The starting design is a 125-residue nanobody, modelled with its CDR2 and CDR3 loops against a HicB-like antitoxin from Acidobacteriota.

Target: MKSVRKNRNGRVRKPEVPVTIGKYTFNVIITPNDPDGYLVTCPALPGLVTQGDTLEEAREMAADALACHLESMIEDGLPIPDDLTFITPVSVKVA

Starting design: QVQLVESGGGLVQAGGSLRLACIASGRTDSIGAMAWFRQAPGKEREFVAAIDWDGSKTYYGESVKGRFTISRDNAKNTVYLQMNRLKPEDTAVYFCAADRARPAGYFLLNGFPFWGQGTQVTVSS

Backbone model:
Amino acid sequence: MKSVRKNRNGRVRKPEVPVTIGKYTFNVIITPNDPDGYLVTCPALPGLVTQGDTLEEAREMAADALACHLESMIEDGLPIPDDLTFITPVSVKVA
Amino acid sequence: QVQLVESGGGLVQAGGSLRLACIASGRTDSIGAMAWFRQAPGKEREFVAAIDWDGSKTYYGESVKGRFTISRDNAKNTVYLQMNRLKPEDTAVYFCAADRARPAGYFLLNGFPFWGQGTQVTVSS
Repeated sequence: MKSVRKNRNGRVRKPEVPVTIGKYTFNVIITPNDPDGYLVTCPALPGLVTQGDTLEEAREMAADALACHLESMIEDGLPIPDDLTFITPVSVKVA
Repeated sequence: QVQLVESGGGLVQAGGSLRLACIASGRTDSIGAMAWFRQAPGKEREFVAAIDWDGSKTYYGESVKGRFTISRDNAKNTVYLQMNRLKPEDTAVYFCAADRARPAGYFLLNGFPFWGQGTQVTVSS
């Protein structure tokens, strides 16, 4: 979907870069991988998967993958989804 | 510009094994990750397994983890799916897919641009 926006001067500008320039924040899920390493997924961007050998590397790989994929989505004119993920512990008692 | 051809499908009894192969041709030097998907009648296409360009990273769907193994032989431009302990629920058409090389190391499981025509796997009880 394309949106039309005006500069602060009220004139139509030549599109070069997406309207929003800033920091994107997405929740990622990092889980142990079998046989080793860490798997990274992103609930707000279904289908995106990356991996790291350590937890620190997994965070770095997540940032690189997000940056690359979001840039690609912006270039293709695709809307960037809002991250509506809630992460909360739930305790239950089972018999 | 990339063509994928699957083989190795067929009829097998539950508990048996099959090995699928997918041969890539054309501009194979630009291929990155490769993957297997499957589709049973009346169901949506389901991710099965993926492998990175050099075979160092693999990812499996939960329903096949521990039973299926993806591998690749880049000298032959071929990706394989070894399917063990097959169940009737594994009955489907299996599709090979390939992605282009990417500057960052990740899979995009819902964005594979290149697909094969599929091979039928039928698991009888």

Numbering runs sequentially along each chain, not by an antibody scheme. In CDR3, binder Gly105, Phe107 and Leu109 make backbone hydrogen bonds along the target's Gly47–Thr50 stretch, while Pro103, Ala104, Tyr106 and Leu108 face the target helix bearing Asp64, Ala65, Cys68 and His69. In CDR2, binder Lys57 forms a salt bridge with target Asp53, and Tyr59 rests on target Leu39 and Val49.

Every structure here, and every verdict on binding, is computed rather than measured. Each round makes substitutions in the best binder so far, the incumbent, and is compared with it.

## Round 1

Problem: Is p.Ala104Gly with p.Leu108Met predicted to be affinity-enhancing, affinity-reducing or affinity-neutral?

Solution: Affinity-enhancing, in the prediction, so this becomes the incumbent. In CDR3, Ala104 packs against target Asp64 and Cys68, whereas glycine only grazes the helix. Flexible Met108 keeps leucine's contacts with target Leu48 and His69 and adds Gly47. The pose shifts, and binder Asn110 loses its hydrogen bond to the target's Pro46 backbone. The loop may settle more comfortably, but neither substitution can be credited alone.

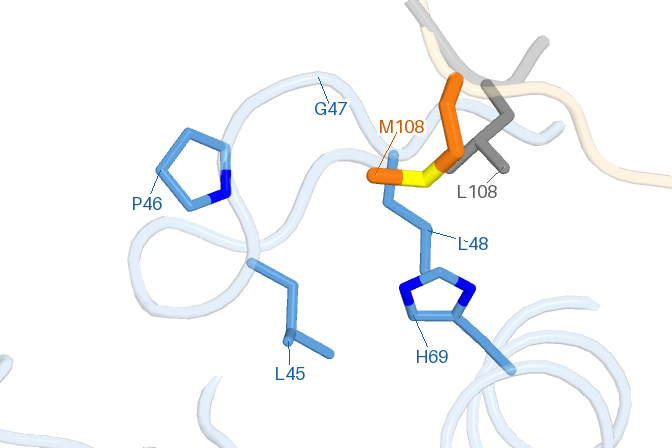
p.Leu108Met beside target Gly47, Leu48 and His69, with the old side chain gray, the new one orange and target residues blue. Only one of the repeated predictions is pictured each time, with dashes for its possible hydrogen bonds; the description keeps to bonds found in a majority of the models.

## Round 2

Problem: Should p.Trp53Leu with p.Tyr106Phe retain, exceed or fall short of the incumbent's predicted binding?

Solution: It falls far short, with no reliable placement in the model. Trp53 in CDR2 lies against target Lys6. Tyr106 packs against target Leu48, Ala65 and His69 and hydrogen-bonds to His69. Phenylalanine lacks the hydroxyl for that bond, a plausible cost, though shrinking Trp53 may also matter.

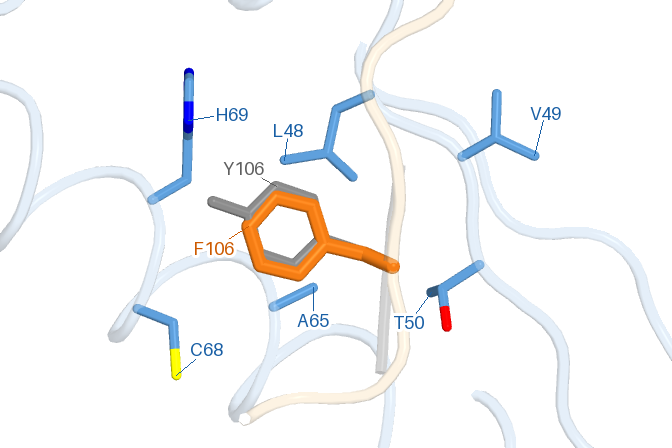
p.Tyr106Phe near target Leu48, Ala65 and His69.

## Round 3

Problem: Does p.Met108Pro enhance predicted binding?

Solution: No, it sharply reduces predicted binding, and the pose becomes uncertain. Met108 covers target Gly47, Leu48 and His69 and sits between two binder residues that pair with the target's backbone. Proline probably both shortens its reach and distorts this extended segment.

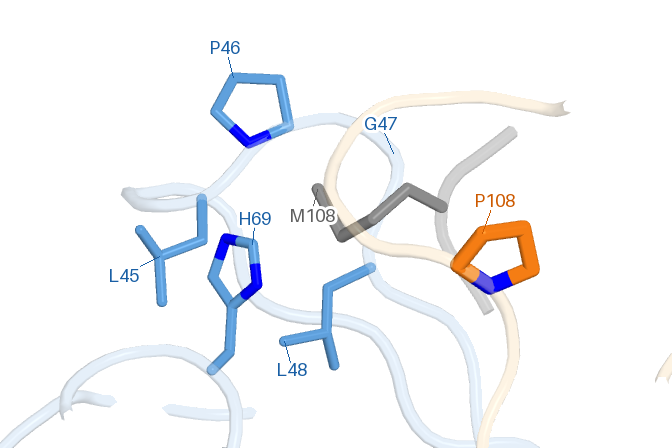
p.Met108Pro overlaid on the earlier pose, near target Gly47, Leu48 and His69.

## Round 4

Problem: Should a variant carrying p.Asp29Gln, p.Ser56Leu, p.Tyr59Met and p.Gly104Leu bind worse than the incumbent?

Solution: Yes, it is predicted to bind far worse. Position 29 in CDR1 loses a faint contact with target Arg8, and position 56 in CDR2 has no lasting contact either way. Met59 keeps target Leu39 and Val49 but loses Gln51, while Leu104 presses against target Asp64. Binder Asn110 regains its bond to target Pro46, but Tyr106 loses its bond to target His69. A greasy side chain beside an acidic one may contribute, though the four effects cannot be separated.

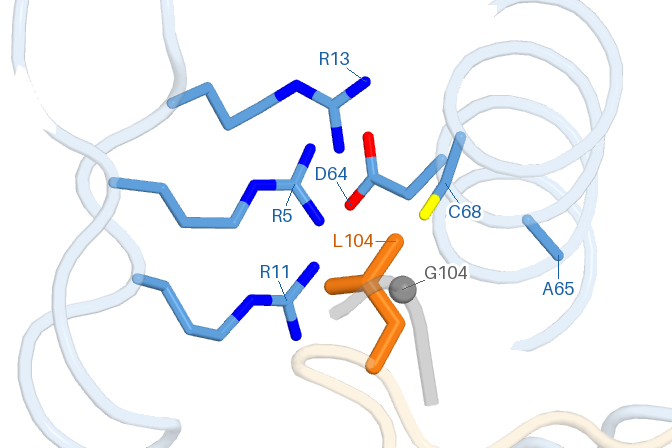
p.Gly104Leu near target Asp64, Ala65 and Cys68.

## Round 5

Problem: Does p.Gly104Ser leave predicted binding intact?

Solution: Yes, essentially unchanged, and the incumbent stays. Where glycine merely brushes the target helix, serine packs against Asp64 and Cys68 and hydrogen-bonds to Asp64 and the Ala65 backbone, in a shifted pose. The new bonds may only repay the cost of stripping water from these polar groups.

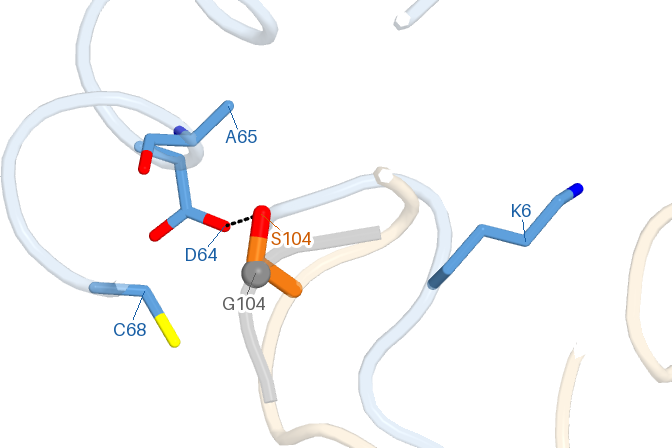
p.Gly104Ser beside target Asp64, Ala65 and Cys68.

## Round 6

Problem: In predicted affinity, is p.Tyr59His enhancing, reducing or neutral?

Solution: Reducing. Tyr59 spans target Leu39, Val49 and Gln51, but histidine holds only Leu39. As the pose shifts, binder Thr58 gains a hydrogen bond to the target's Asp34 backbone and binder Pro103 leaves target Cys68. The smaller, more polar ring seems a poorer cover for this largely hydrophobic patch.

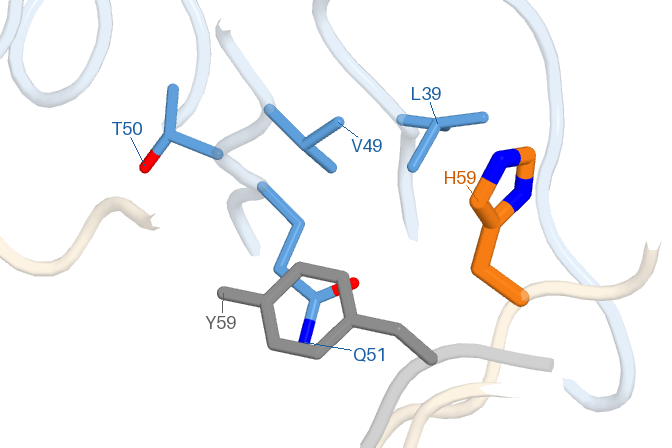
p.Tyr59His near target Leu39, Val49 and Gln51.

## Round 7

Problem: Is p.Tyr106Ile expected to match, exceed or fall short of the incumbent's binding?

Solution: It is expected to fall far short, and no dependable pose emerges. Isoleucine offers neither tyrosine's flat ring against target Leu48 and Ala65 nor its hydrogen bond to His69. This single substitution suggests that hydrophobicity alone is not enough here.

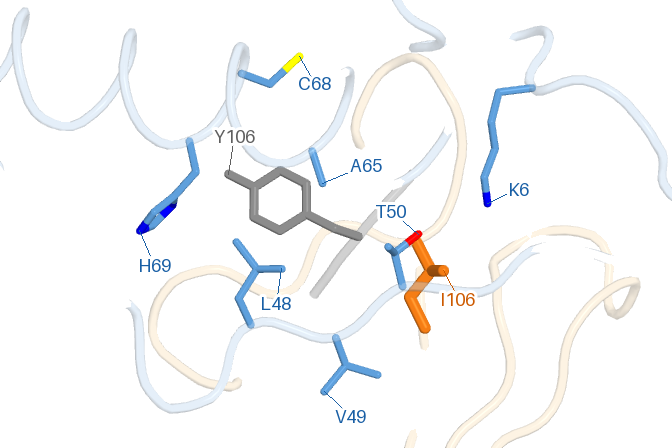
p.Tyr106Ile overlaid on the earlier pose, near target Leu48, Ala65 and His69.

## Round 8

Problem: Does p.Lys57Phe strengthen binding in the model?

Solution: Yes, predicted binding improves, and this becomes the incumbent. Binder Lys57 packs against target Gln51 and forms salt bridges with target Asp53 and Glu57. Phenylalanine gives up the bridges, keeps Gln51 and reaches target Asn33, Leu39 and Val49. The pose shifts, and binder Asn110 bonds to the target's Pro46 backbone again. The added packing apparently outweighs the lost charge pairs.

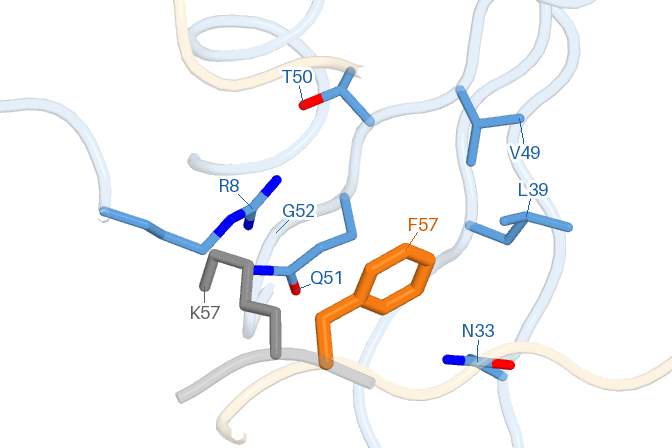
p.Lys57Phe among target Asn33, Leu39, Val49 and Gln51.

## Round 9

Problem: Should p.Pro103Leu with p.Phe107Trp bind worse than the incumbent?

Solution: No, predicted binding is about the same, and the incumbent stays. Pro103 skims target Arg11 and Cys68, whereas leucine packs against Cys68. Trp107 preserves phenylalanine's backbone pairing and packing with target Val49. The pose shifts, bringing binder Trp53 against target Gly10. Position 107 appears to have room for a larger ring.

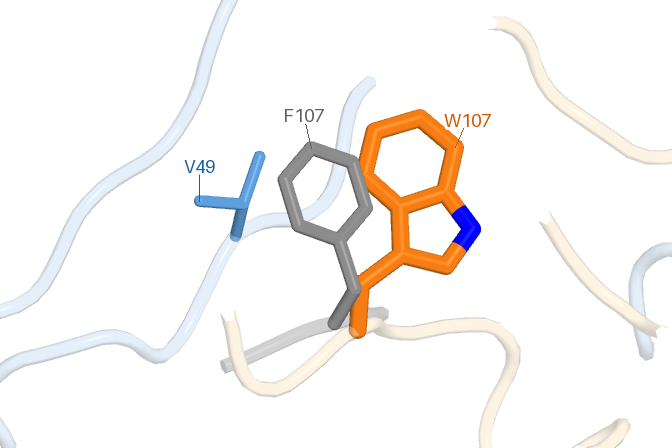
p.Phe107Trp beside target Val49.

## Round 10

Problem: Does predicted binding survive p.Phe107Thr intact?

Solution: No, it is severely impaired, and the model cannot place the binder with confidence. Phe107 both pairs with the backbone of target Val49 and packs against it. Threonine could in principle still pair, so the loss suggests that a large side chain helps hold this segment in place.

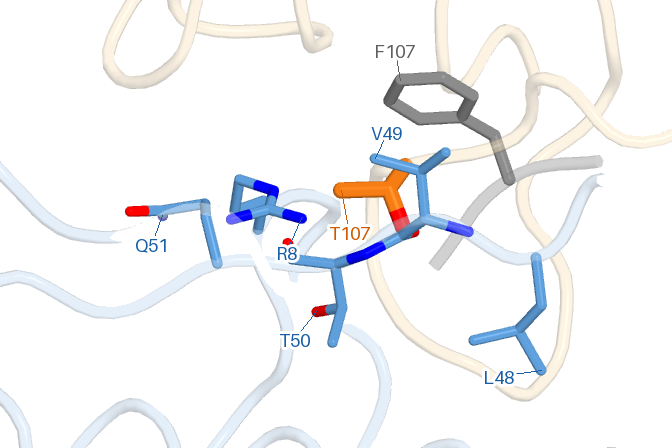
p.Phe107Thr overlaid on the earlier pose, near target Leu48, Val49 and Thr50.

## Round 11

Problem: Taken together, are p.Asp54Ser, p.Phe57Lys, p.Ala101Pro and p.Phe107Tyr affinity-enhancing, affinity-reducing or affinity-neutral?

Solution: They are predicted to be affinity-enhancing, and all four pass into the new incumbent. Ser54 in CDR2 loses a light contact with target Arg8, as Pro101 in CDR3 does with target Asn9 and Arg11. Lys57 keeps target Gln51 but trades phenylalanine's wider packing for a salt bridge with target Asp53. Tyr107 keeps the hold on target Val49. In the shifted pose, binder Thr58 gains a backbone hydrogen bond to target Gln51. Proline may stiffen the loop, but no substitution is isolated, and round 8 warns against crediting lysine.

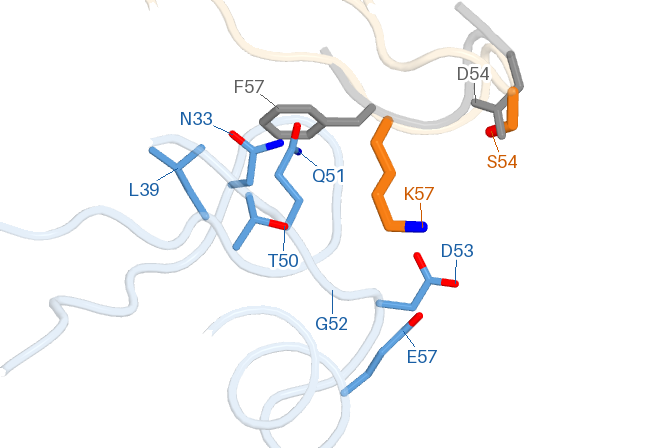
p.Phe57Lys and p.Asp54Ser near target Asn33, Gln51 and Asp53.

## Round 12

Problem: Does p.Tyr107Phe with p.Leu109Phe retain, exceed or fall short of the incumbent's modelled binding?

Solution: It falls far short, in a different modelled pose. In the incumbent, binder residues 107 and 109 pair with the backbones of target Val49 and Gly47, respectively. Now Phe109 pairs with Val49, and Phe107 moves along to bond with target Thr50, packing from Val49 to Gln51. The strand pairing has slipped out of register. Since earlier incumbents accommodate Phe107, the bulkier residue at 109 is the likelier cause.

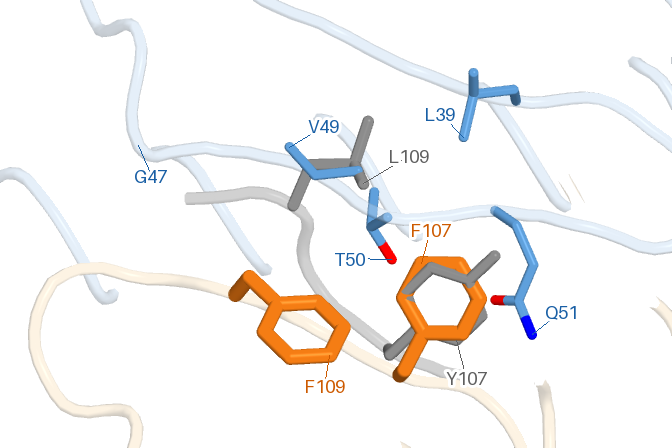
p.Tyr107Phe and p.Leu109Phe near target Gly47, Val49 and Thr50, with the old binder overlaid on the new pose.

## Round 13

Problem: Is p.Tyr59Val expected to enhance binding?

Solution: No, it reduces predicted binding. Valine touches the same target residues as tyrosine, Leu39 and Val49, so the contacts do not explain the drop. As with histidine, a smaller side chain may simply cover the patch less fully.

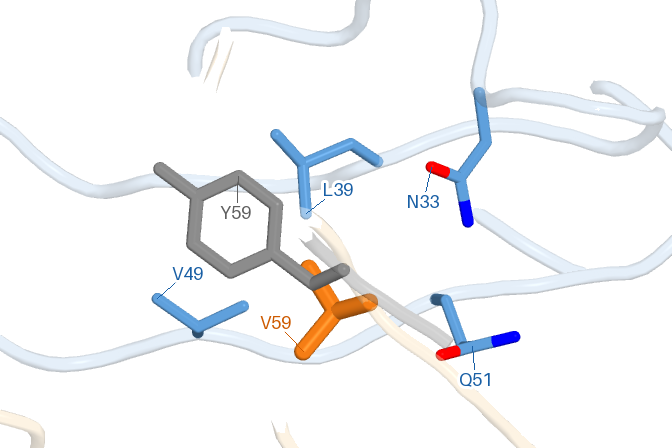
p.Tyr59Val beside target Leu39 and Val49.

## Round 14

Problem: Would we expect p.Tyr106Lys with p.Tyr107Thr to bind worse than the incumbent?

Solution: Yes, far worse in the prediction, with no trustworthy pose. Tyr106 engages target Leu48, Ala65 and His69, and Tyr107 engages target Val49. Both rings go, and a charge arrives at a mostly nonpolar site. Threonine at 107 already fares badly alone, so lysine's share is unknown.

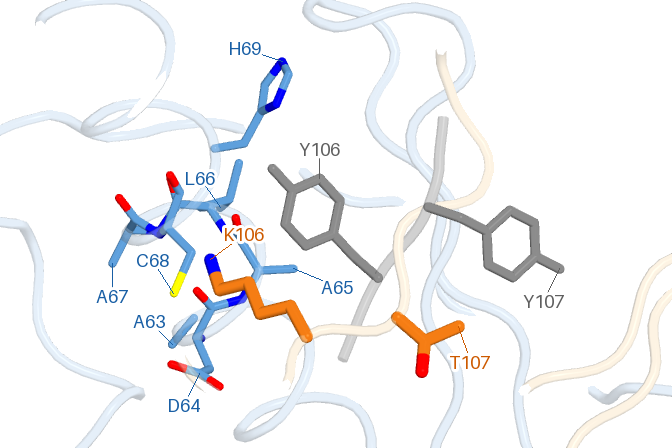
p.Tyr106Lys and p.Tyr107Thr overlaid on the earlier pose, near target Ala65, Cys68 and His69.

## Round 15

Problem: Do p.Lys57Tyr, p.Pro101Ala, p.Tyr107Phe and p.Met108Leu together leave binding intact?

Solution: No, they greatly impair predicted binding. Tyr57 packs against target Gln51 and Gly52 and replaces the salt bridge to target Asp53 with a hydrogen bond. Position 101 still makes no stable contact, Phe107 still holds target Val49, and Leu108 loses target Gly47. Binder Thr58 also loses its bond to target Gln51. Three substitutions restore starting residues, and small losses may add up, but the contacts hardly explain so large a drop.

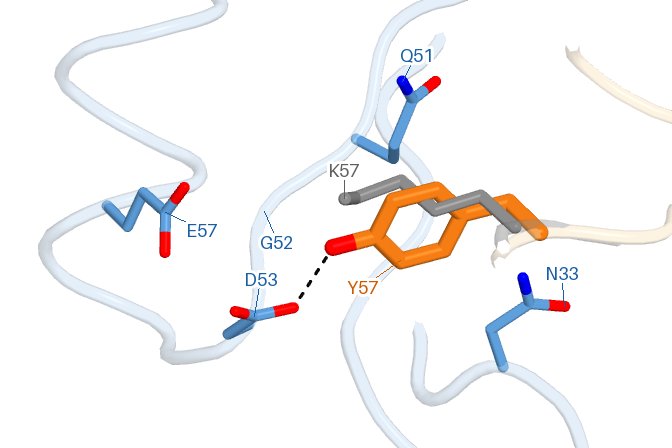
p.Lys57Tyr near target Gln51, Gly52 and Asp53.

## Round 16

Problem: Is p.Lys57Thr with p.Asn110Lys enhancing, reducing or neutral for predicted affinity?

Solution: Strongly reducing. Thr57 keeps target Gln51 but offers neither lysine's salt bridge nor phenylalanine's broad packing. In CDR3, Lys110 packs against target Pro46, where asparagine only grazes Pro46 and Gly47. Binder Thr58 loses its backbone hydrogen bonds to target Asn33 and Gln51. A loosened CDR2 is plausible, though Lys110 may share the blame.

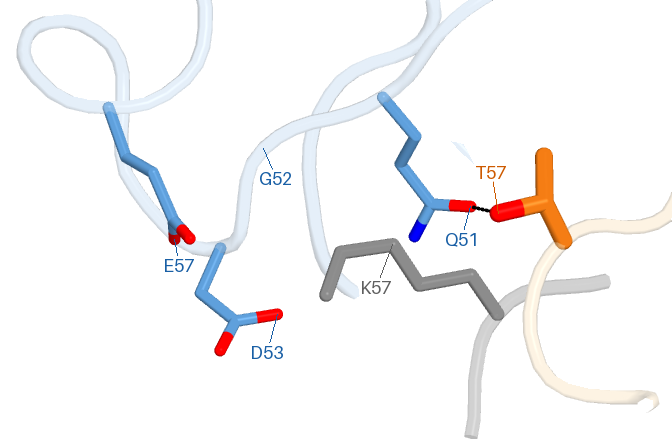
p.Lys57Thr near target Gln51, Asp53 and Glu57.

## Round 17

Problem: Will p.Asn110Ile retain, exceed or fall short of the incumbent's predicted binding?

Solution: It falls far short, and the binder's modelled position is unreliable. Asn110 scarcely meets target Pro46 and Gly47, so its contacts do not account for this. Asparagine adopts backbone shapes that branched isoleucine resists, and may be needed to shape the loop.

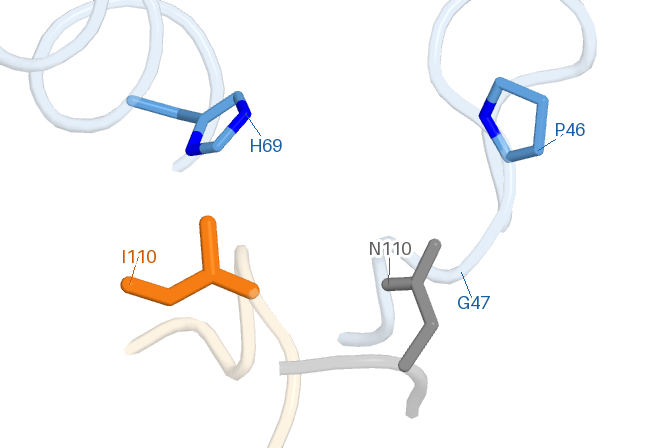
p.Asn110Ile overlaid on the earlier pose, near target Pro46 and Gly47.

## The resulting design

The overall best is the incumbent from round 11, predicted to bind far better than the start and with a confidently modelled interface. It carries p.Asp54Ser, p.Ala101Pro, p.Ala104Gly, p.Phe107Tyr and p.Leu108Met.

Final design: QVQLVESGGGLVQAGGSLRLACIASGRTDSIGAMAWFRQAPGKEREFVAAIDWSGSKTYYGESVKGRFTISRDNAKNTVYLQMNRLKPEDTAVYFCAADRPRPGGYYMLNGFPFWGQGTQVTVSS

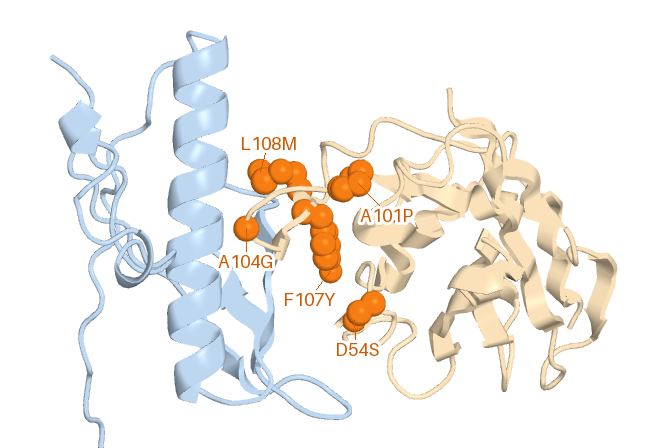
The whole final complex, with the target pale blue, the binder pale orange and side chains that differ from the start as orange spheres.

What does this target want from a binder? The predictions favor a CDR3 whose backbone runs along the target's, with binder Gly105, Tyr107 and Leu109 bonding to target Thr50, Val49 and Gly47. They favor tyrosine at 106, packing against target Leu48 and Ala65 and bonding to His69, an aromatic ring at 107 and methionine at 108. Position 104 does well with small glycine or serine, and 110 with asparagine.

In CDR2, they favor tyrosine at 59 over target Leu39 and Val49, with the Thr58 backbone bonding to target Asn33 and Gln51. Depending on the rest of the design, position 57 can use lysine to reach target Asp53 or phenylalanine to pack more widely.

The predictions argue against removing the rings at 106 and 107, shrinking 59, and placing proline at 108 or isoleucine at 110. Less certainly, they also disfavor extra bulk at 104 or 109.